How does a binder grip a site that mixes positively charged arginines, small hydroxyl side chains and exposed hydrocarbon? Polar groups need partners to replace the water they lose, while nonpolar groups need close cover. This is the problem posed by a largely helical surface on a response regulator transcription factor from a Chloroflexota bacterium.

Here is the target: MTVWCHTHSHIIQRHAIVPRRSRTDGLTGREVEILRRVTSGLTNRQLAEELGVSTRTIDAHLRSVYAKLGVKSRSAATRYAIEHHLV

Here is our starting nanobody: EVKLVESGGGLVQPGGSLRLSCAASGFTFSINYMGWYRQTPGKQRDLVADIQVGEPPDYGDSVKGRFTISRDNTKNTVYLQMNSLKPEDTAVYYCAAILKGRIGGVYWGQGTQVTVSS

Structure prediction before any mutation:
Amino acid sequence: MTVWCHTHSHIIQRHAIVPRRSRTDGLTGREVEILRRVTSGLTNRQLAEELGVSTRTIDAHLRSVYAKLGVKSRSAATRYAIEHHLV
Amino acid sequence: EVKLVESGGGLVQPGGSLRLSCAASGFTFSINYMGWYRQTPGKQRDLVADIQVGEPPDYGDSVKGRFTISRDNTKNTVYLQMNSLKPEDTAVYYCAAILKGRIGGVYWGQGTQVTVSS
Repeated sequence: MTVWCHTHSHIIQRHAIVPRRSRTDGLTGREVEILRRVTSGLTNRQLAEELGVSTRTIDAHLRSVYAKLGVKSRSAATRYAIEHHLV
Repeated sequence: EVKLVESGGGLVQPGGSLRLSCAASGFTFSINYMGWYRQTPGKQRDLVADIQVGEPPDYGDSVKGRFTISRDNTKNTVYLQMNSLKPEDTAVYYCAAILKGRIGGVYWGQGTQVTVSS
């Protein structure tokens, strides 16, 4: 049987299995770990060292965390985390 | 063992003042955060005031201008000066702390009762 081949792009990206979370206010597991370290007073450099990434990567994660929490600073994120039992 | 011990609560008339203390002990790490929360039965704990390292103090809206938080680093103690007390300030007041570098834990005291009533 001869079948006409259409030039379809069938790139199906495999989705990573997202770890289960209990209460995260929409944060990923990585973002929860970052938030907990931020609330304990770690600097962005210390976070980068512990997680094996660049400080620019940490900055990007923090911007995402702050956006998801609706806060604009580390101190506000810390208060949010305490009040909402994220820490 | 980390301990937070609140003191200074009691019964006071409207317009009066109280000073709460929270002494922290049992640790070898510096403290990143100390704060006061309050709770009435059936409600969630509300922020009263806090101090974070490198930041100015912050206050809940209902207590701004009446309450002052301060910290004595030589004694690992935080204070809450409460002036112009009102009946709605009646609650159990809890001290909270986060140790620098200690991930995954807010330490809480057992609470001290403040009652504002004539």

Every structure and binding outcome we discuss is computed, and none is measured. Numbering runs sequentially along each chain, without an antibody scheme, and all mutations are in the binder.

At the start, the binder's Asp50 and Asp58 form salt bridges with target Arg79, while its Tyr33, Tyr37, Ile98 and Trp108 gather around target Ile82. The framework thus takes part alongside the binding loops, CDR1, CDR2 and CDR3.

## Valine and proline in CDR3

True or false: I98V+G104P would favor binding over the starting design? False; predicted binding is worse. Binder Ile98 rests against target Thr39 and Ile82, while binder Gly104 has no steady partner. The mutant cannot be placed reliably, so we can only infer a cause: valine may cover less surface, or proline may restrict the loop.

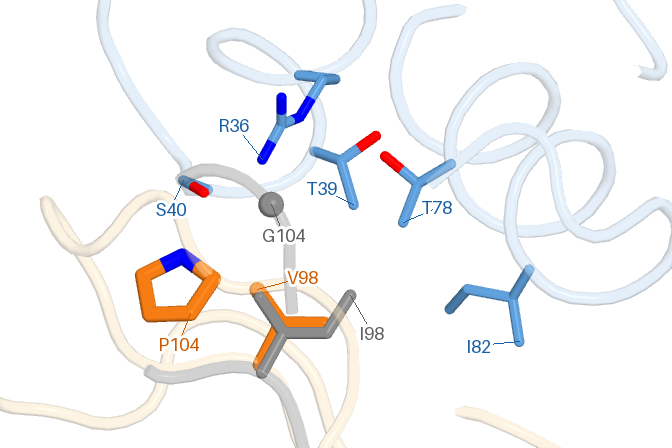
I98V+G104P near target Thr39 and Ile82, with old side chains in gray, new ones in orange and target residues in blue. These views use one predicted model apiece and draw its polar contacts as dashes; the discussion ignores those that don't recur across predictions.

## Aspartate and histidine

Suppose the starting design acquires Q52D+I103H: which way would binding move? Sharply downward, the prediction says. Binder Gln52 hydrogen-bonds to the backbone of target Ser75, and binder Ile103 lies along target Arg36 and Arg37. No dependable pose emerges afterward. Aspartate cannot donate that bond, and histidine may suit the arginines' hydrocarbon stems less well.

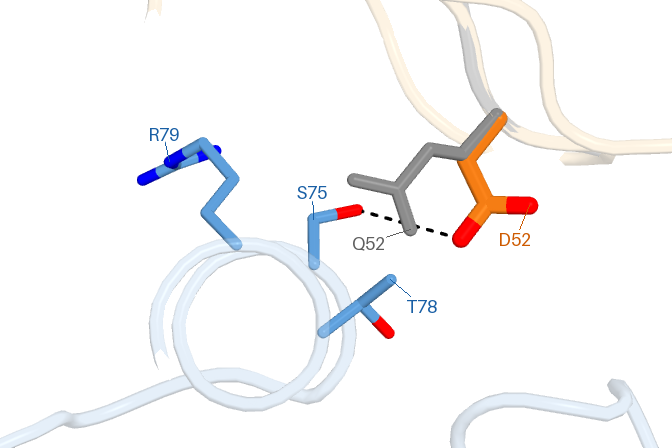
Q52D beside target Ser75, Thr78 and Arg79.

## Tyrosines and a threonine

Would Q52Y+E55Y+V106T bind less well than the starting design? No, it is predicted to bind far better, and it becomes the best design so far.

In CDR2, Tyr52 trades glutamine's bond to target Ser75 for hydrogen bonds to target Arg74 and the Val38 backbone, while lying against Arg74, Ser75 and Thr78. Binder Tyr55 spreads over target Ser73, Arg74 and Ser75, where glutamate meets only Ser75. Binder Thr106 merely grazes target Ile82 and Val87, loosening valine's contact with the latter. Broad rings and a far-reaching hydroxyl plausibly explain the gain, although the mutations arrive together.

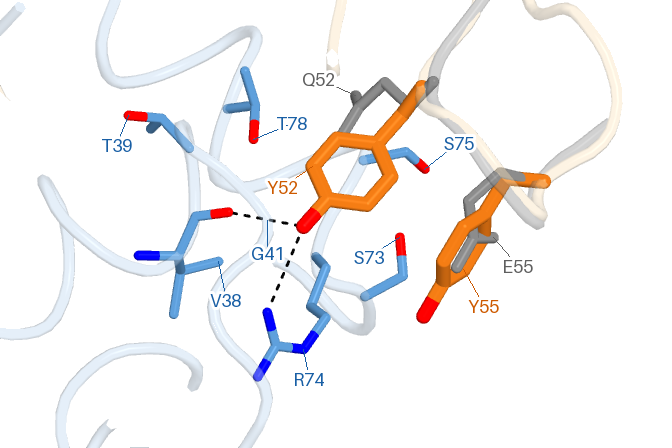
Q52Y+E55Y near target Val38, Ser73, Arg74 and Ser75, with the old binder laid onto the new pose.

## Valine and glutamate in CDR2

True or false: Y52V+Y55E would improve on the best design so far? False; modelled binding is much worse. The pose shifts, and binder Val52 touches only target Ser75, losing the bonds to Val38 and Arg74. Binder Glu55 hydrogen-bonds to that serine, apparently too little to replace the rings.

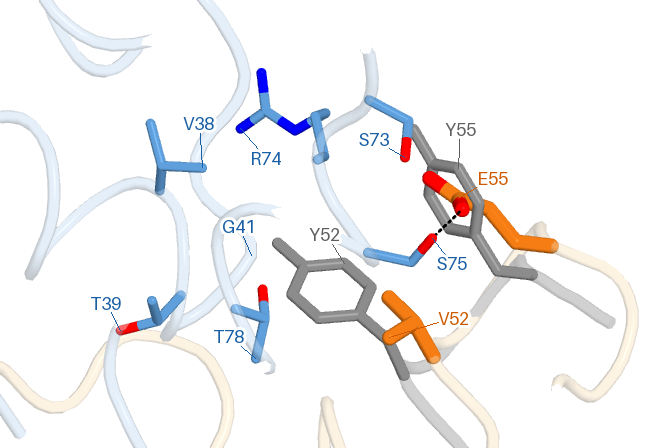
Y52V+Y55E beside target Val38, Arg74 and Ser75.

## Tyrosines in CDR3

If the best design so far acquires K100Y+I103Y, where would binding go? Far downward, by prediction. Beforehand, binder Lys100 brushes target Ser40 and binder Ile103 leans on target Arg37. The mutant has no trustworthy placement, so crowding by the larger rings is only a guess.

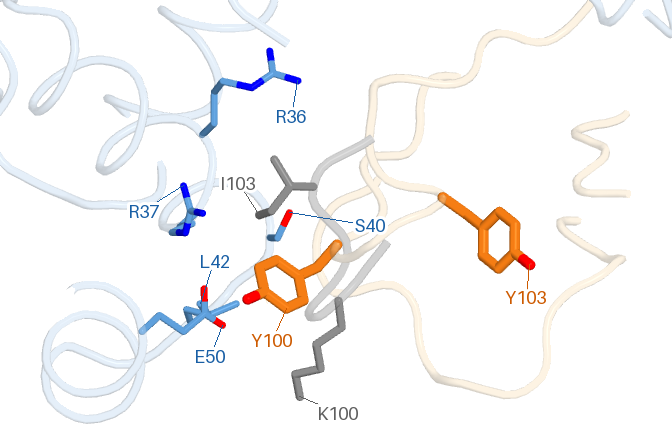
K100Y+I103Y near target Arg36, Arg37 and Ser40, with the mutant laid onto the earlier design's pose.

## Leucine, glutamate and arginine

Would Y52L+Y55E+K100R bind less well than the best design so far? Yes, far less well in the prediction, with no convincing pose. Leucine lacks the hydroxyl that binder Tyr52 offers target Val38 and Arg74, and glutamate removes the ring covering target Ser73 through Ser75. K100R preserves the charge at a marginal contact, making it a less likely cause.

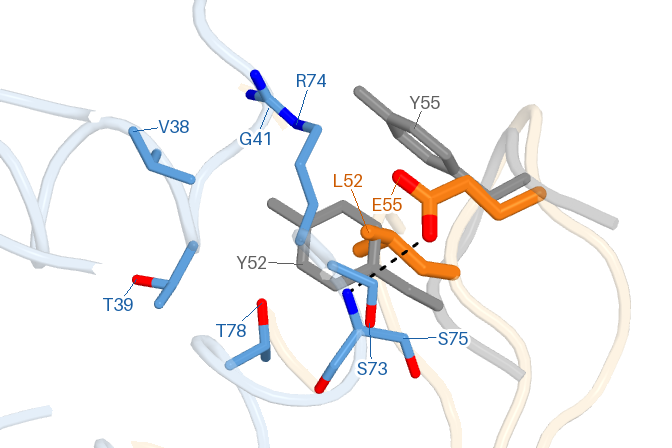
Y52L+Y55E near target Val38, Ser73, Arg74 and Ser75.

## Tyrosine at 50, valine at 106

True or false: D50Y+T106V would favor binding relative to the best design so far? False; predicted binding is about the same, and neither mutation is kept. Binder Tyr50 gives up the salt bridge to target Arg79, but lies against it and hydrogen-bonds to target Ser75. Binder Val106 sits closer against target Ile82 and Val87, while binder Tyr52 loses its bond to target Arg74. Gains and losses seem to cancel.

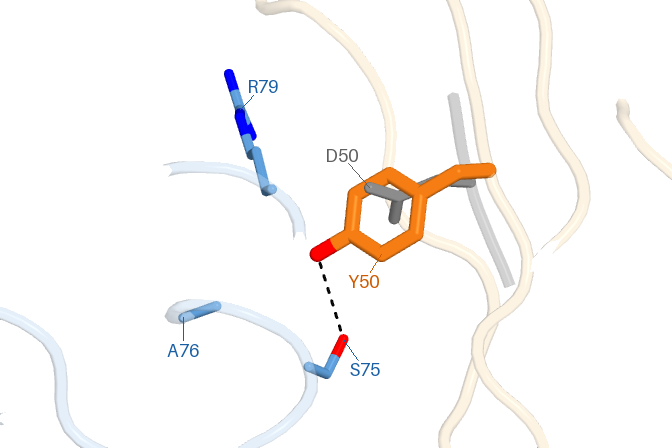
D50Y beside target Ser75, Ala76 and Arg79.

## Serine at 29, glutamate at 101

Imagine adding F29S+G101E to the best design so far: which way would binding move? Upward, according to the prediction, and we carry both mutations forward. The contacts do not explain why. Binder position 29 has no steady target contact before or after, and binder Glu101 keeps glycine's backbone-to-backbone hydrogen bond with target Ser40.

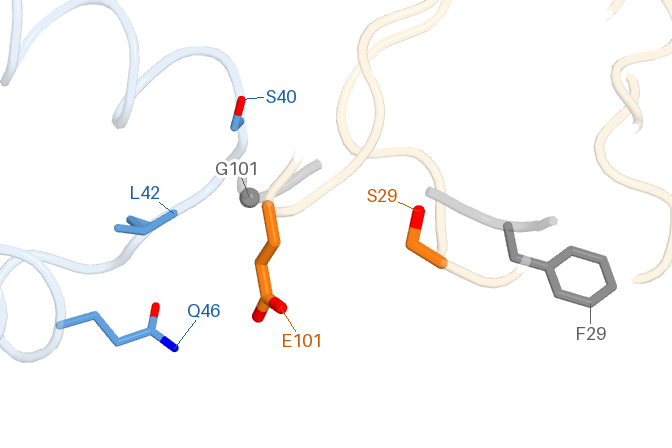
F29S+G101E, shown with target Ser40, Leu42 and Gln46.

## Alanine and isoleucine

Would Y55A+L99I bind less well than this updated design? Yes, it is expected to bind far less well. Binder Ala55 scarcely reaches target Ser75, where tyrosine covers Ser73 through Ser75, and binder Tyr52 loses its bond to target Arg74. Binder position 99 skims target Ser40 either way. This suggests that the ring at 55 both covers the target and steadies its neighbor, though L99I may contribute.

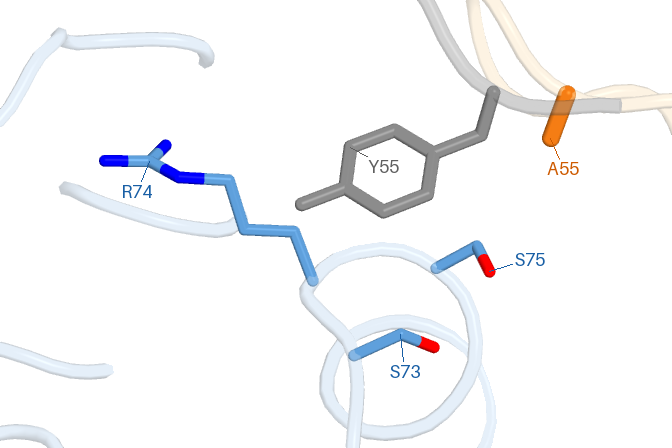
Y55A beside target Ser73, Arg74 and Ser75.

## Aromatic rings at 99 and 104

True or false: L99Y+G104W would improve on the best design so far? False; computed binding falls steeply. Binder Leu99 only brushes target Ser40, as binder Gly104 does target Arg36 and Val87. With the rings added, no reliable complex emerges. Perhaps there is little room, or the loop needs glycine's flexibility.

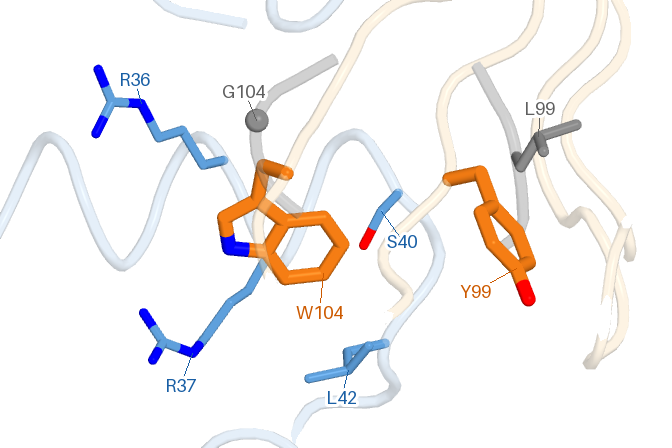
L99Y+G104W near target Arg36, Arg37 and Ser40.

## Glutamine and methionine

Give the best design so far D50Q+T106M, and where would binding move? A long way down, in the prediction. Binder Asp50 pairs with target Arg79, and binder Thr106 now hydrogen-bonds to the backbone of target Val87. The mutant's pose is uncertain, but it lacks both the charge and the hydroxyl. Since D50Y+T106V is tolerated earlier, these replacements may simply offer less compensating contact.

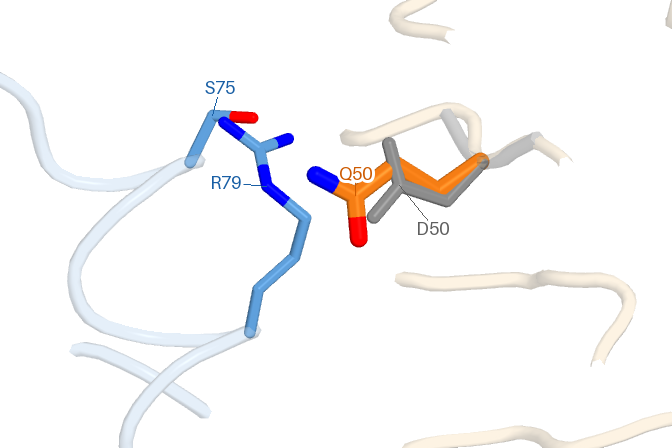
D50Q near target Ser75 and Arg79, with the mutant laid onto the earlier design's pose.

## Glycine and valine in CDR3

Would I103G+T106V bind less well than the best design so far? Yes, predicted binding is much weaker, and the pose is unresolved. Glycine removes the side chain resting on target Arg37, and valine cannot make threonine's bond to target Val87. Valine at binder position 106 appears in earlier designs that hold a pose, so suspicion leans toward I103G, without proof.

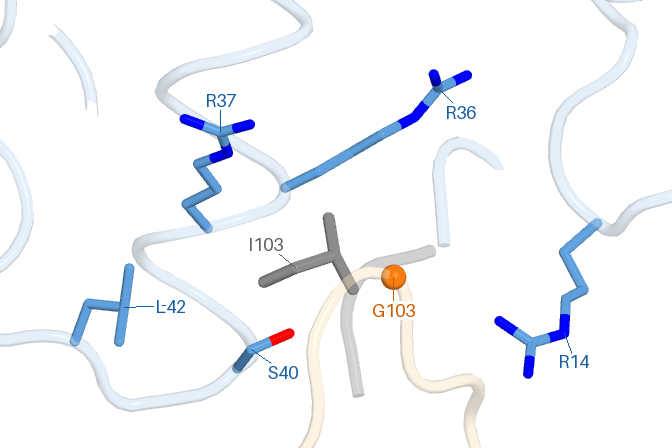
I103G near target Arg36, Arg37 and Ser40.

## Tryptophan and leucines

True or false: Y52W+R102L+G104L would favor binding over the best design so far? False; the prediction strongly disfavors it and gives no credible placement. Tryptophan is aromatic but lacks tyrosine's hydroxyl for target Val38 and Arg74. The leucines might also reshape CDR3, where binder Arg102 bonds through its backbone to target Ser40 and binder Gly104 skims the surface.

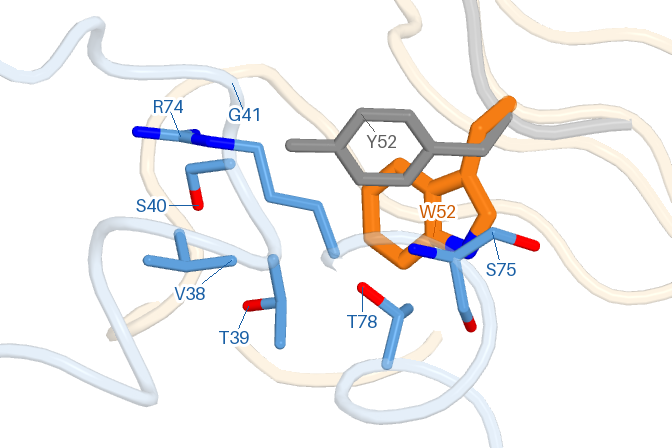
Y52W near target Val38, Arg74 and Thr78, with the mutant laid onto the earlier design's pose.

## Glutamine at 32, valine at 52

Were the best design so far to acquire N32Q+Y52V, which way would binding go? Steeply downward, as modelled. Binder Asn32 hydrogen-bonds to the backbone of target Thr39 and nestles against Ser40 and Gly41. Glutamine may be too long there, although no firm pose shows this. Valine also removes the tyrosine's bonding group, so we cannot judge N32Q separately.

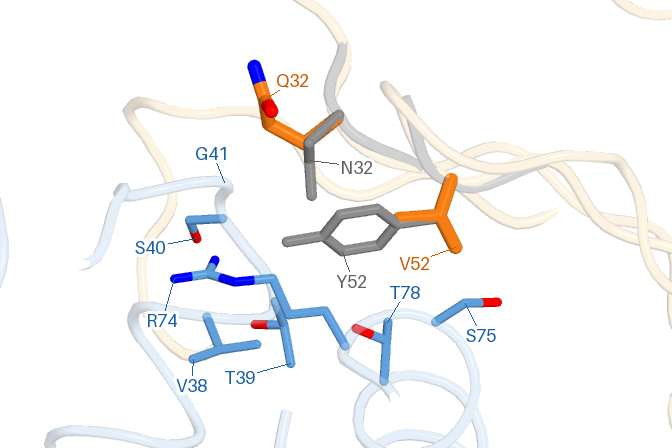
N32Q+Y52V near target Val38, Thr39 and Arg74, with the mutant laid onto the earlier design's pose.

## Isoleucine, valine and aspartate

Would Y33I+G104V+T106D bind less well than the best design so far? Yes, far less well by prediction, with no dependable pose. Isoleucine replaces the ring covering target Thr78 and Ile82, and valine may stiffen CDR3. Aspartate cannot donate a hydrogen bond as threonine can, and may be repelled by the chain-end carboxylate of target Val87. Any of these could matter.

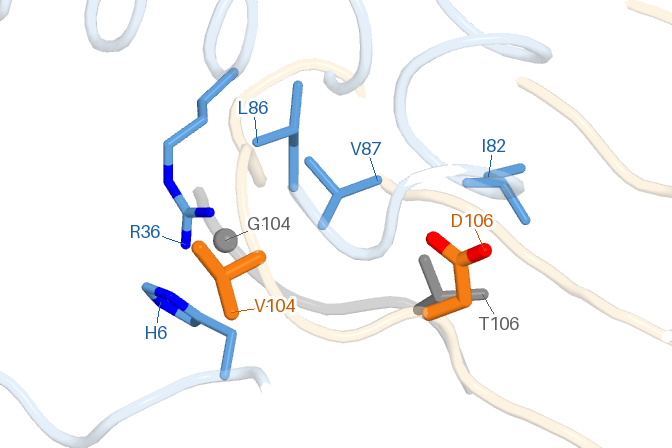
G104V+T106D near target Arg36, Ile82 and Val87, with the mutant laid onto the earlier design's pose.

## Leucine, glutamate and threonine

True or false: Y52L+Y55E+E101T would improve on the best design so far? False; expected binding is far worse. Binder Leu52 keeps contact only with target Ser75, which binder Glu55 hardly reaches. Binder Thr101 still makes a backbone hydrogen bond to target Ser40, but binder Arg102 loses its own, and binder Ile103 leaves target Arg37. Both loops appear to loosen.

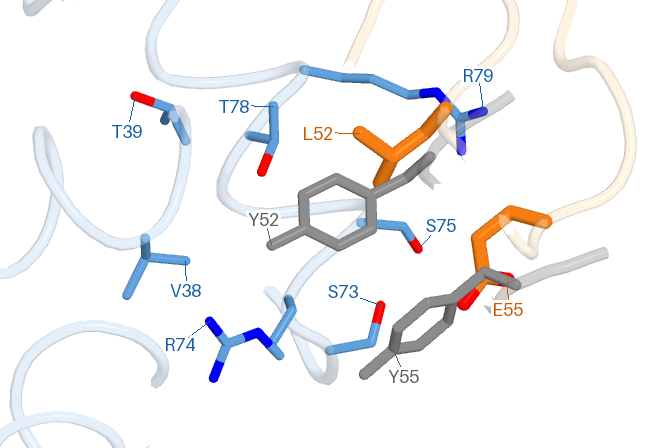
Y52L+Y55E near target Val38, Arg74, Ser75 and Thr78.

## What does this target want?

The best design overall carries F29S+Q52Y+E55Y+G101E+V106T. It is predicted to bind far better than the start, with moderate confidence in its interface.

Here is its sequence: EVKLVESGGGLVQPGGSLRLSCAASGFTSSINYMGWYRQTPGKQRDLVADIYVGYPPDYGDSVKGRFTISRDNTKNTVYLQMNSLKPEDTAVYYCAAILKERIGGTYWGQGTQVTVSS

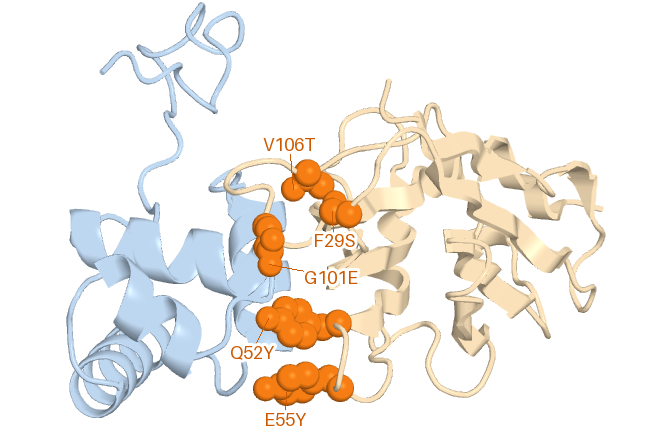
The whole final complex, with the target in pale blue, the binder in pale orange and side chains that differ from the start as orange spheres.

The predictions favor tyrosines at binder positions 52 and 55, the first bonding to target Val38 and Arg74, the second covering Ser73 through Ser75. Every mutant that replaces either fares far worse, though none changes one alone.

The favored design surrounds target Ile82 with the nonpolar surfaces of binder Tyr33, Tyr37, Ile98 and Trp108. It meets target Arg79 with binder Leu47 and the acidic Asp50 and Asp58, although tyrosine at 50 is tolerated alongside T106V. Binder positions 37, 47, 58 and 108 remain untested.

Small polar side chains, binder Asn32 and Thr106, reach the target backbone at Thr39 and Val87. The binder's backbone at 101 and 102 holds target Ser40, and its aliphatic Ile103 rests on target Arg37. Within the combinations tried, the predictions favor keeping Ile103 and Gly104, and avoiding extra aromatic bulk in CDR3.